Scientist: The starting design is a nanobody against large subunit ribosomal protein L7A from Candidatus Fimimonas.

The target, possibly one domain of the protein, is: MDNNTERTVVGKKQILRFTKANELKRIRIATDADADYVRAIVSVAKAHNVPVETEDTMEQIAHRYGIDVPCGAVGFLK

The nanobody is: QVKLEESGGGLVQAGGSLRLSCAASGRTSSIFAMGWFRQTPGKERELVAAIYWIGGRTHYADSVKGRFTISRDNAKSTVYLQMNSLKPEDTAVYYCAALSISRGDFYWGPGTQVTVSS

The two are predicted to dock like this:
Amino acid sequence: MDNNTERTVVGKKQILRFTKANELKRIRIATDADADYVRAIVSVAKAHNVPVETEDTMEQIAHRYGIDVPCGAVGFLK
Amino acid sequence: QVKLEESGGGLVQAGGSLRLSCAASGRTSSIFAMGWFRQTPGKERELVAAIYWIGGRTHYADSVKGRFTISRDNAKSTVYLQMNSLKPEDTAVYYCAALSISRGDFYWGPGTQVTVSS
């Protein structure tokens, strides 16, 4: 089944905010995102027990979730 | 539960070359990127070079661009740092590091000394 129907938030700032608020069930990080960007997200995700996946490039995430620009990460709302 | 083992450090004359190796073992599927940091006494560790696990993109500190090359054995969880045209200021302990998604932070190797004599 296609994941396009799930509610999402995008971008580092929103993902960090919703992770800290315990509102995300998982995060998908682009395989080609900058390492500093990734480290910031995964450290907070680990602290809040939010699973992280790395399957798609930034372009693939943008295409799959209808985002007009390359996207380094997407968070999935509970 | 990633273990990193470095090798290849030592003493070399200025202008010479060394090749460092770092073998990762354990749960390596969670590695996002691997690389090398270096540290001199009294200073903070600084990033030297990194390679992304998927796609193989590389990144280098300005001070080593054109002299150092990071590479990866595609069949193994091993990275290499080819260090050419070495200078005395490259003298440091070199640490292999792996950014792990499942850990949410870096794993570190024990470090290997590189000493460049003038």

How does it sit?

Colleague: The binder's CDR1 and CDR2 meet the target loop around Thr31 to Asp34, while CDR3 lies along the target helix bearing Val38, Arg39 and Val42. Numbering is sequential along each chain, with no antibody scheme. The structures and the effects on binding are all computed, not measured.

Scientist: With that as the reference, the first trial is L99W. Binder Leu99, in CDR3, rests against target Val38 and Arg39. What happens?

Colleague: The replacement is predicted to destabilize the complex. No reliable pose emerges, but the indole may be too large for this spot.

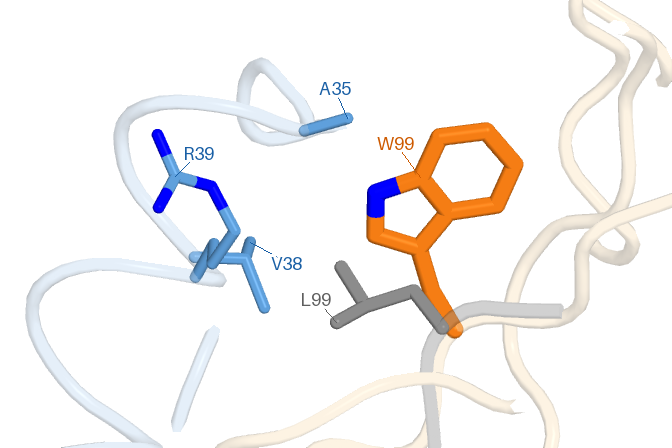
L99W laid onto the earlier pose near target Ala35, Val38 and Arg39, with the old side chain gray, the new one orange and target residues blue. Only one of the repeated predictions is pictured each time, with dashes for its possible hydrogen bonds; the text counts only contacts that most of the models share.

Scientist: And S102V? The backbone of binder Ser102 hydrogen-bonds to target Lys46.

Colleague: This too is predicted to destabilize the complex, and its placement is uncertain. Branched valine might bend the loop away from that bond.

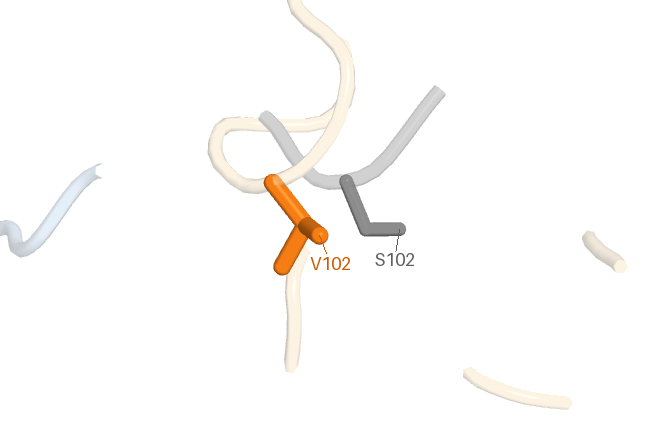
S102V laid onto the earlier pose, with no target residue near enough to draw.

Scientist: In CDR2, binder Arg57 forms a salt bridge with target Asp32. What about R57M?

Colleague: The prediction is a less stable complex, with no dependable geometry. Nonpolar methionine is probably a poor neighbor for aspartate.

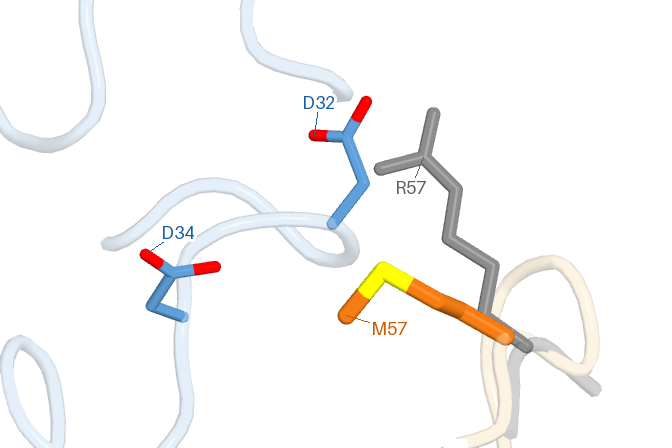
R57M laid onto the earlier pose beside target Asp32 and Asp34.

Scientist: F106Y adds a hydroxyl to binder Phe106, a CDR3 ring lying against target Arg39.

Colleague: It is predicted to stabilize the complex greatly, and becomes the reference. Tyrosine lies against the same arginine, so the contacts don't explain the gain. A polar rim may suit that charged neighborhood.

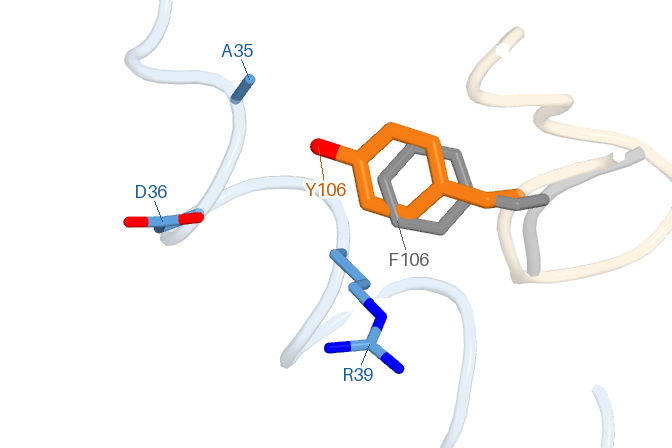
F106Y with target Ala35, Asp36 and Arg39.

Scientist: What does R103A do? Binder Arg103 only grazes target Lys46.

Colleague: It is predicted to stabilize the complex and is carried forward with F106Y. Alanine's contact is just as faint, so the benefit may come from removing a positive charge near the lysine.

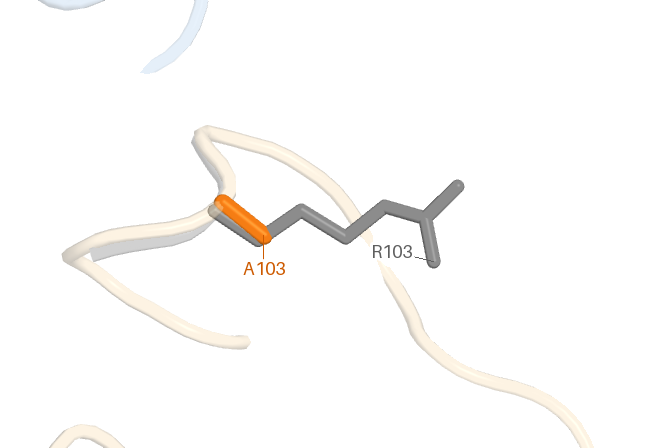
R103A, with no target residue near enough to draw.

Scientist: Binder Asp105 makes a salt bridge with target Arg39. How does D105W fare?

Colleague: Strong destabilization is predicted, without a trustworthy pose. Losing the charge pair is a likely cause, though added bulk could contribute.

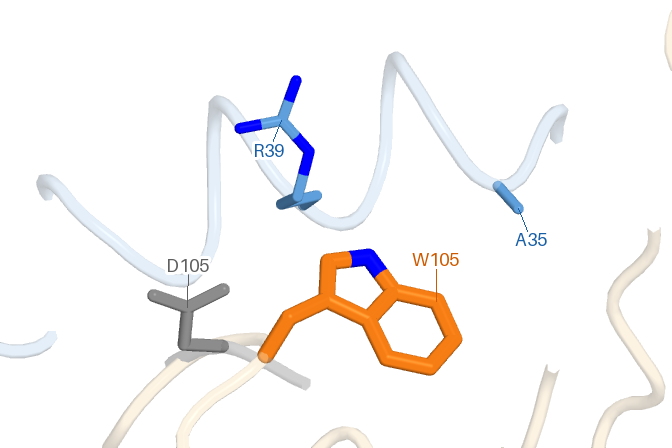
D105W with target Ala35 and Arg39.

Scientist: In CDR1, binder Phe32 nestles against target Thr31, Val38 and Thr54. What about F32Y?

Colleague: Predicted stability is about the same, so the reference stays. Tyrosine keeps those contacts and adds hydrogen bonds to the target backbone from Ala30 to Ala33. These may only repay the cost of stripping water from the hydroxyl.

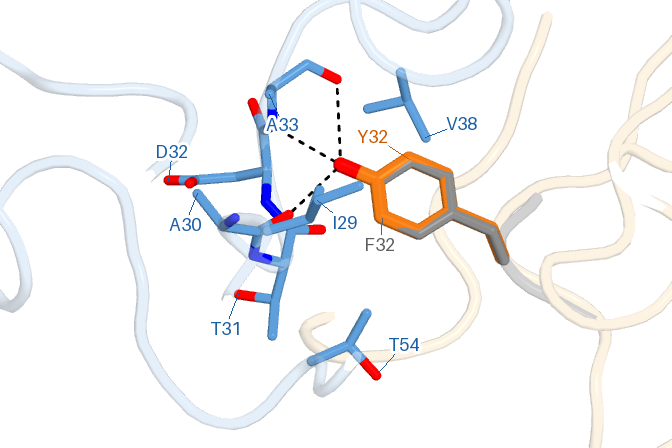
F32Y with target Ile29 to Ala33, Val38 and Thr54.

Scientist: Binder Tyr52, in CDR2, covers target Thr31, Asp32 and Ala33, and hydrogen-bonds to that alanine's backbone. And Y52K?

Colleague: It is predicted to destabilize the complex. Lysine keeps the hydrogen bond but leans on target Asp34 instead. A flexible chain probably cannot replace the ring's broad contact with the loop.

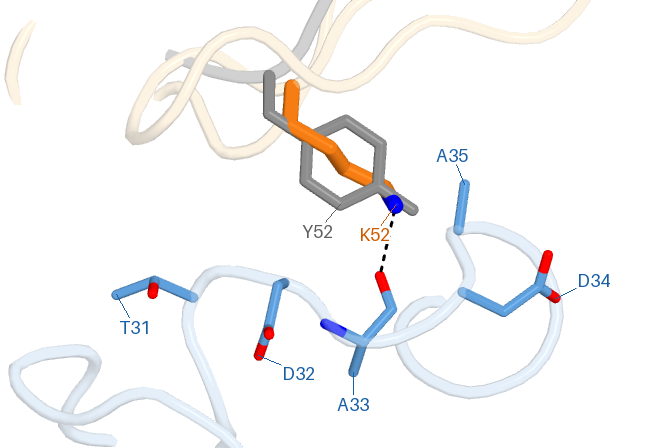
Y52K with target Thr31 to Ala35.

Scientist: S100T adds a methyl group to binder Ser100, which just brushes target Val42.

Colleague: The complex is predicted to be much less stable, and no clear pose results. So faint a contact doesn't explain that, though branching might distort CDR3.

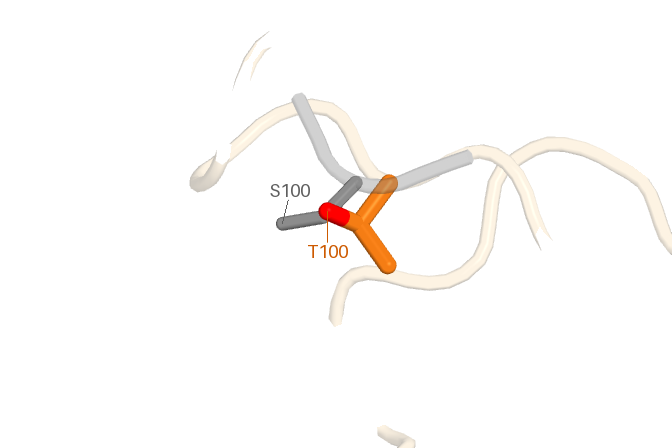
S100T, with no target residue near enough to draw.

Scientist: What about R57H? Binder Arg57 now lies against target Asp32, with a salt bridge and a hydrogen bond to its backbone.

Colleague: Predicted stability hardly moves, and arginine stays. Histidine scarcely reaches the aspartate, which suggests the salt bridge is dispensable and methionine's problem lies elsewhere, perhaps in being nonpolar.

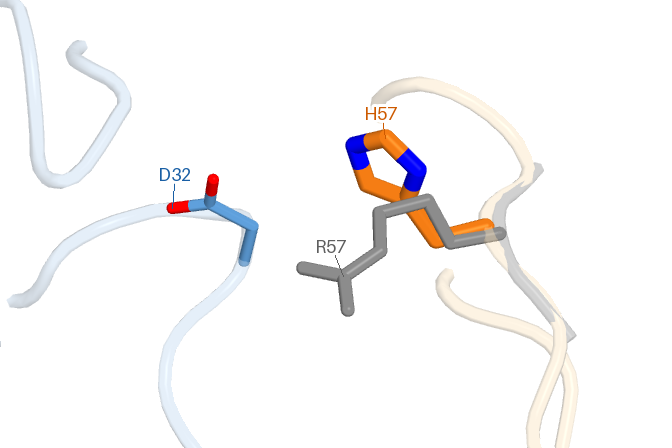
R57H with target Asp32.

Scientist: Binder Ala33, in CDR1, has no consistent contact with the target. What does A33I do?

Colleague: It is predicted to stabilize the complex substantially, and joins F106Y and R103A in the reference. Isoleucine reaches target Ala35, which binder Leu99 stops touching, and binder Phe32 gains contact with target Ala33. The larger hydrophobic side chain probably fills spare room where the target's loop meets its helix.

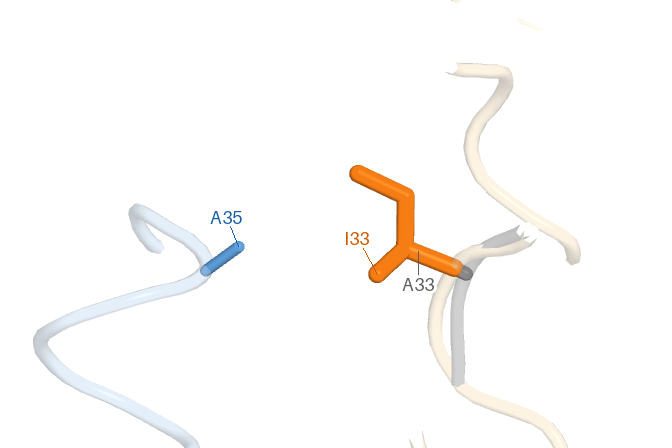
A33I with target Ala35.

Scientist: Binder Gly104 skims target Arg39, Val42, Ser43 and Lys46. How does G104R do?

Colleague: A large destabilization is predicted, with no settled pose. Arginine probably crowds the helix while bringing positive charge to an already basic patch.

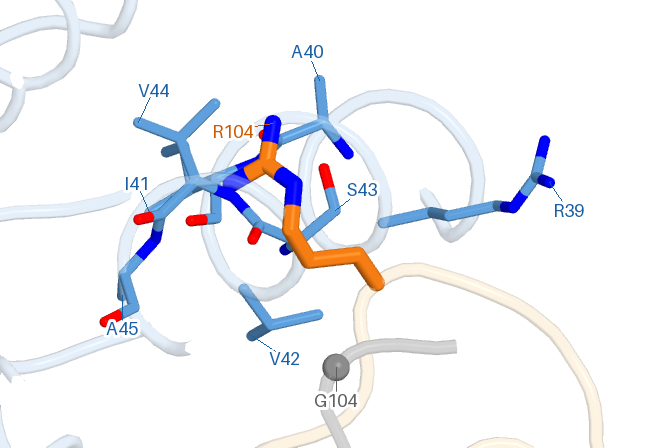
G104R laid onto the earlier pose beside target Arg39 to Ala45.

Scientist: And G104F, which puts an uncharged ring where that glycine skims the helix?

Colleague: It is likewise predicted to destabilize the complex severely, again without a reliable arrangement. Charge alone cannot explain both results, so the loop likely needs glycine's small size or backbone freedom.

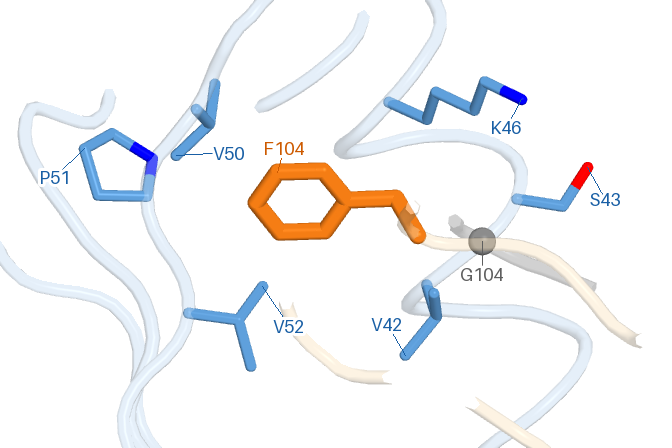
G104F with target Val42, Ser43, Lys46 and Val50 to Val52.

Scientist: In this reference, binder Arg57 hydrogen-bonds to the backbone of target Asp32. What about R57K?

Colleague: Predicted stability is essentially unchanged, so the reference holds. Lysine makes no lasting contact, which fits a position where polarity matters more than a particular bond.

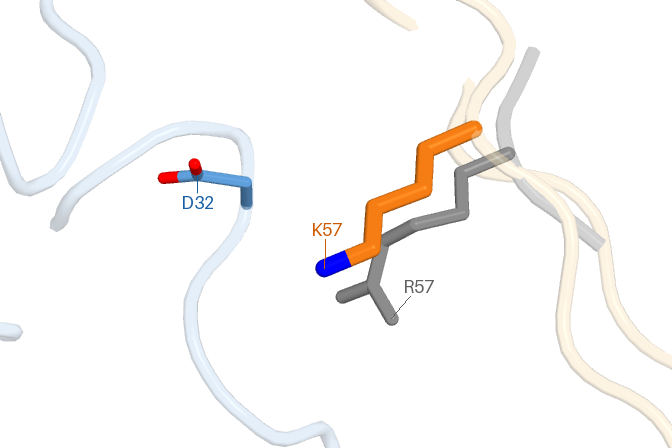
R57K with target Asp32.

Scientist: I54T changes binder Ile54, in CDR2, which sits against target Thr31.

Colleague: The complex is predicted to be about as stable, and isoleucine stays. Threonine still meets target Thr31, although binder Phe32 loses touch with target Thr54. A smaller branched side chain seems sufficient.

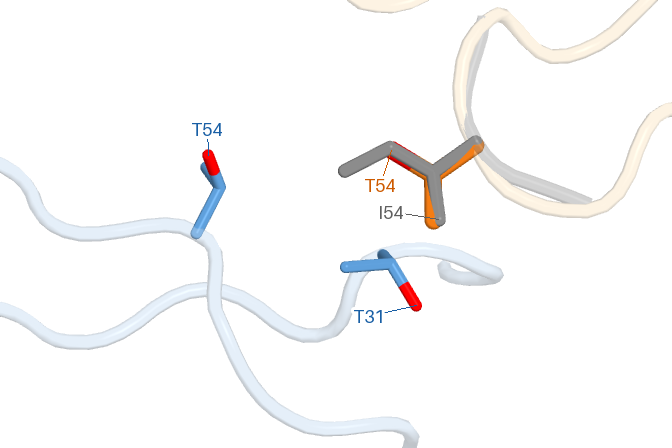
I54T with target Thr31 and Thr54.

Scientist: Binder Phe32 now contacts target Ile29, Ala30, Thr31, Ala33, Val38 and Thr54. What follows from F32L?

Colleague: It is predicted to destabilize the complex sharply. Leucine retains only target Thr54, and binder Ile101 loses target Val52, although binder Arg57 settles against target Asp32. Since tyrosine is tolerated, spanning this site probably takes an aromatic ring.

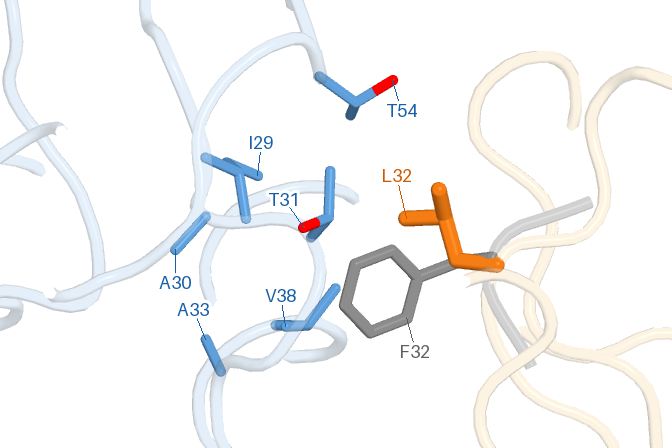
F32L with target Ile29, Ala30, Thr31, Ala33, Val38 and Thr54.

Scientist: L99V shortens binder Leu99, which rests on target Val38 and Arg39.

Colleague: The prediction is a far less stable complex, with its geometry unresolved. Valine may fall short of the helix, whereas tryptophan may overfill the space.

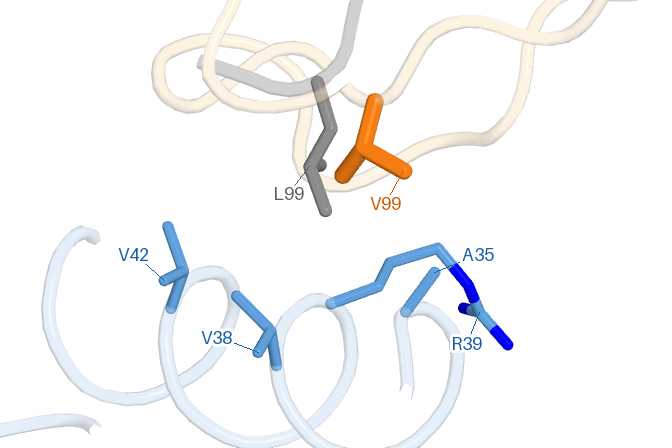
L99V with target Ala35, Val38, Arg39 and Val42.

Scientist: What does Y52K do with A33I present? Binder Tyr52 still covers target Thr31 to Ala33 and bonds to that alanine's backbone.

Colleague: Here it is predicted to destabilize the complex heavily, and no convincing pose appears. The ring seems to matter in both backgrounds.

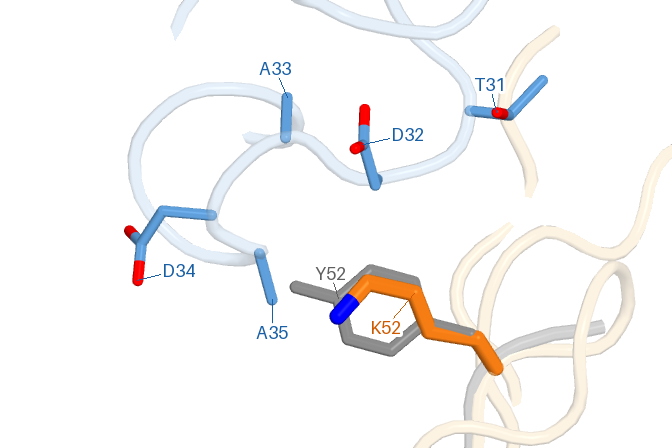
Y52K laid onto the earlier pose beside target Thr31 to Ala35.

Scientist: And Y106F, removing the hydroxyl from binder Tyr106 where it lies against target Arg39?

Colleague: That is predicted to destabilize the complex greatly. Phenylalanine still meets the arginine, while binder Phe32 loses target Thr54. Both directions of this replacement point to the hydroxyl, though the contacts don't reveal its role.

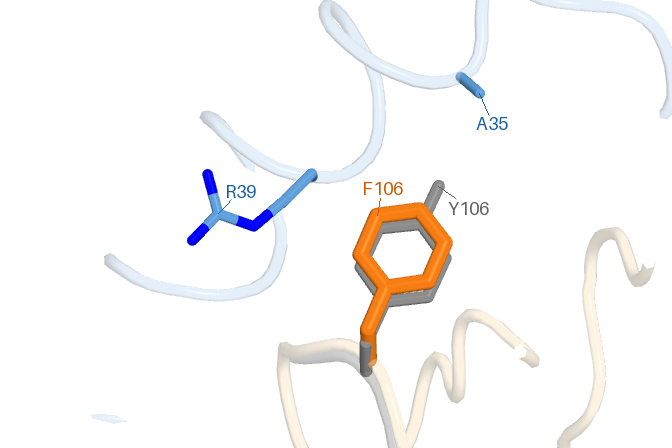
Y106F with target Ala35 and Arg39.

Scientist: Which design comes out best overall?

Colleague: The one carrying A33I+R103A+F106Y. Its modelled interface is confident, and the complex is predicted to be far more stable than at the start.

Its sequence is: QVKLEESGGGLVQAGGSLRLSCAASGRTSSIFIMGWFRQTPGKERELVAAIYWIGGRTHYADSVKGRFTISRDNAKSTVYLQMNSLKPEDTAVYYCAALSISAGDYYWGPGTQVTVSS

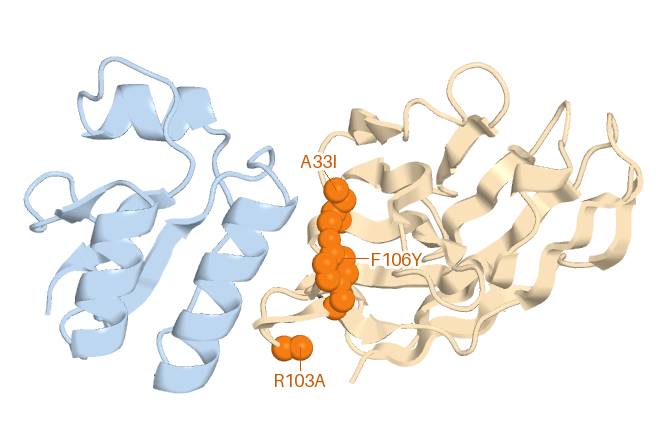
The whole final complex, with the target pale blue, the binder pale orange and the side chains of A33I+R103A+F106Y as orange spheres.

Scientist: So what does this target want from a binder?

Colleague: The predictions favor aromatic rings at binder positions 32 and 52 against the target loop, with isoleucine at binder position 33 reaching target Ala35. Along the helix, they favor binder Leu99 on target Val38, and binder Asp105 and Tyr106 around target Arg39. Binder Ile101 covers target Val42, Val52 and Thr54, though no trial tests it.

On the binder's CDR3, they favor keeping Ser100, Ser102, Ala103 and Gly104 small, and avoiding bulk, branching or positive charge there. They also disfavor removing the rings, resizing Leu99, or losing the Asp105 charge or the Tyr106 hydroxyl. There is more latitude at binder position 54, which accepts threonine, and at 57, which accepts histidine or lysine but fares worse with methionine.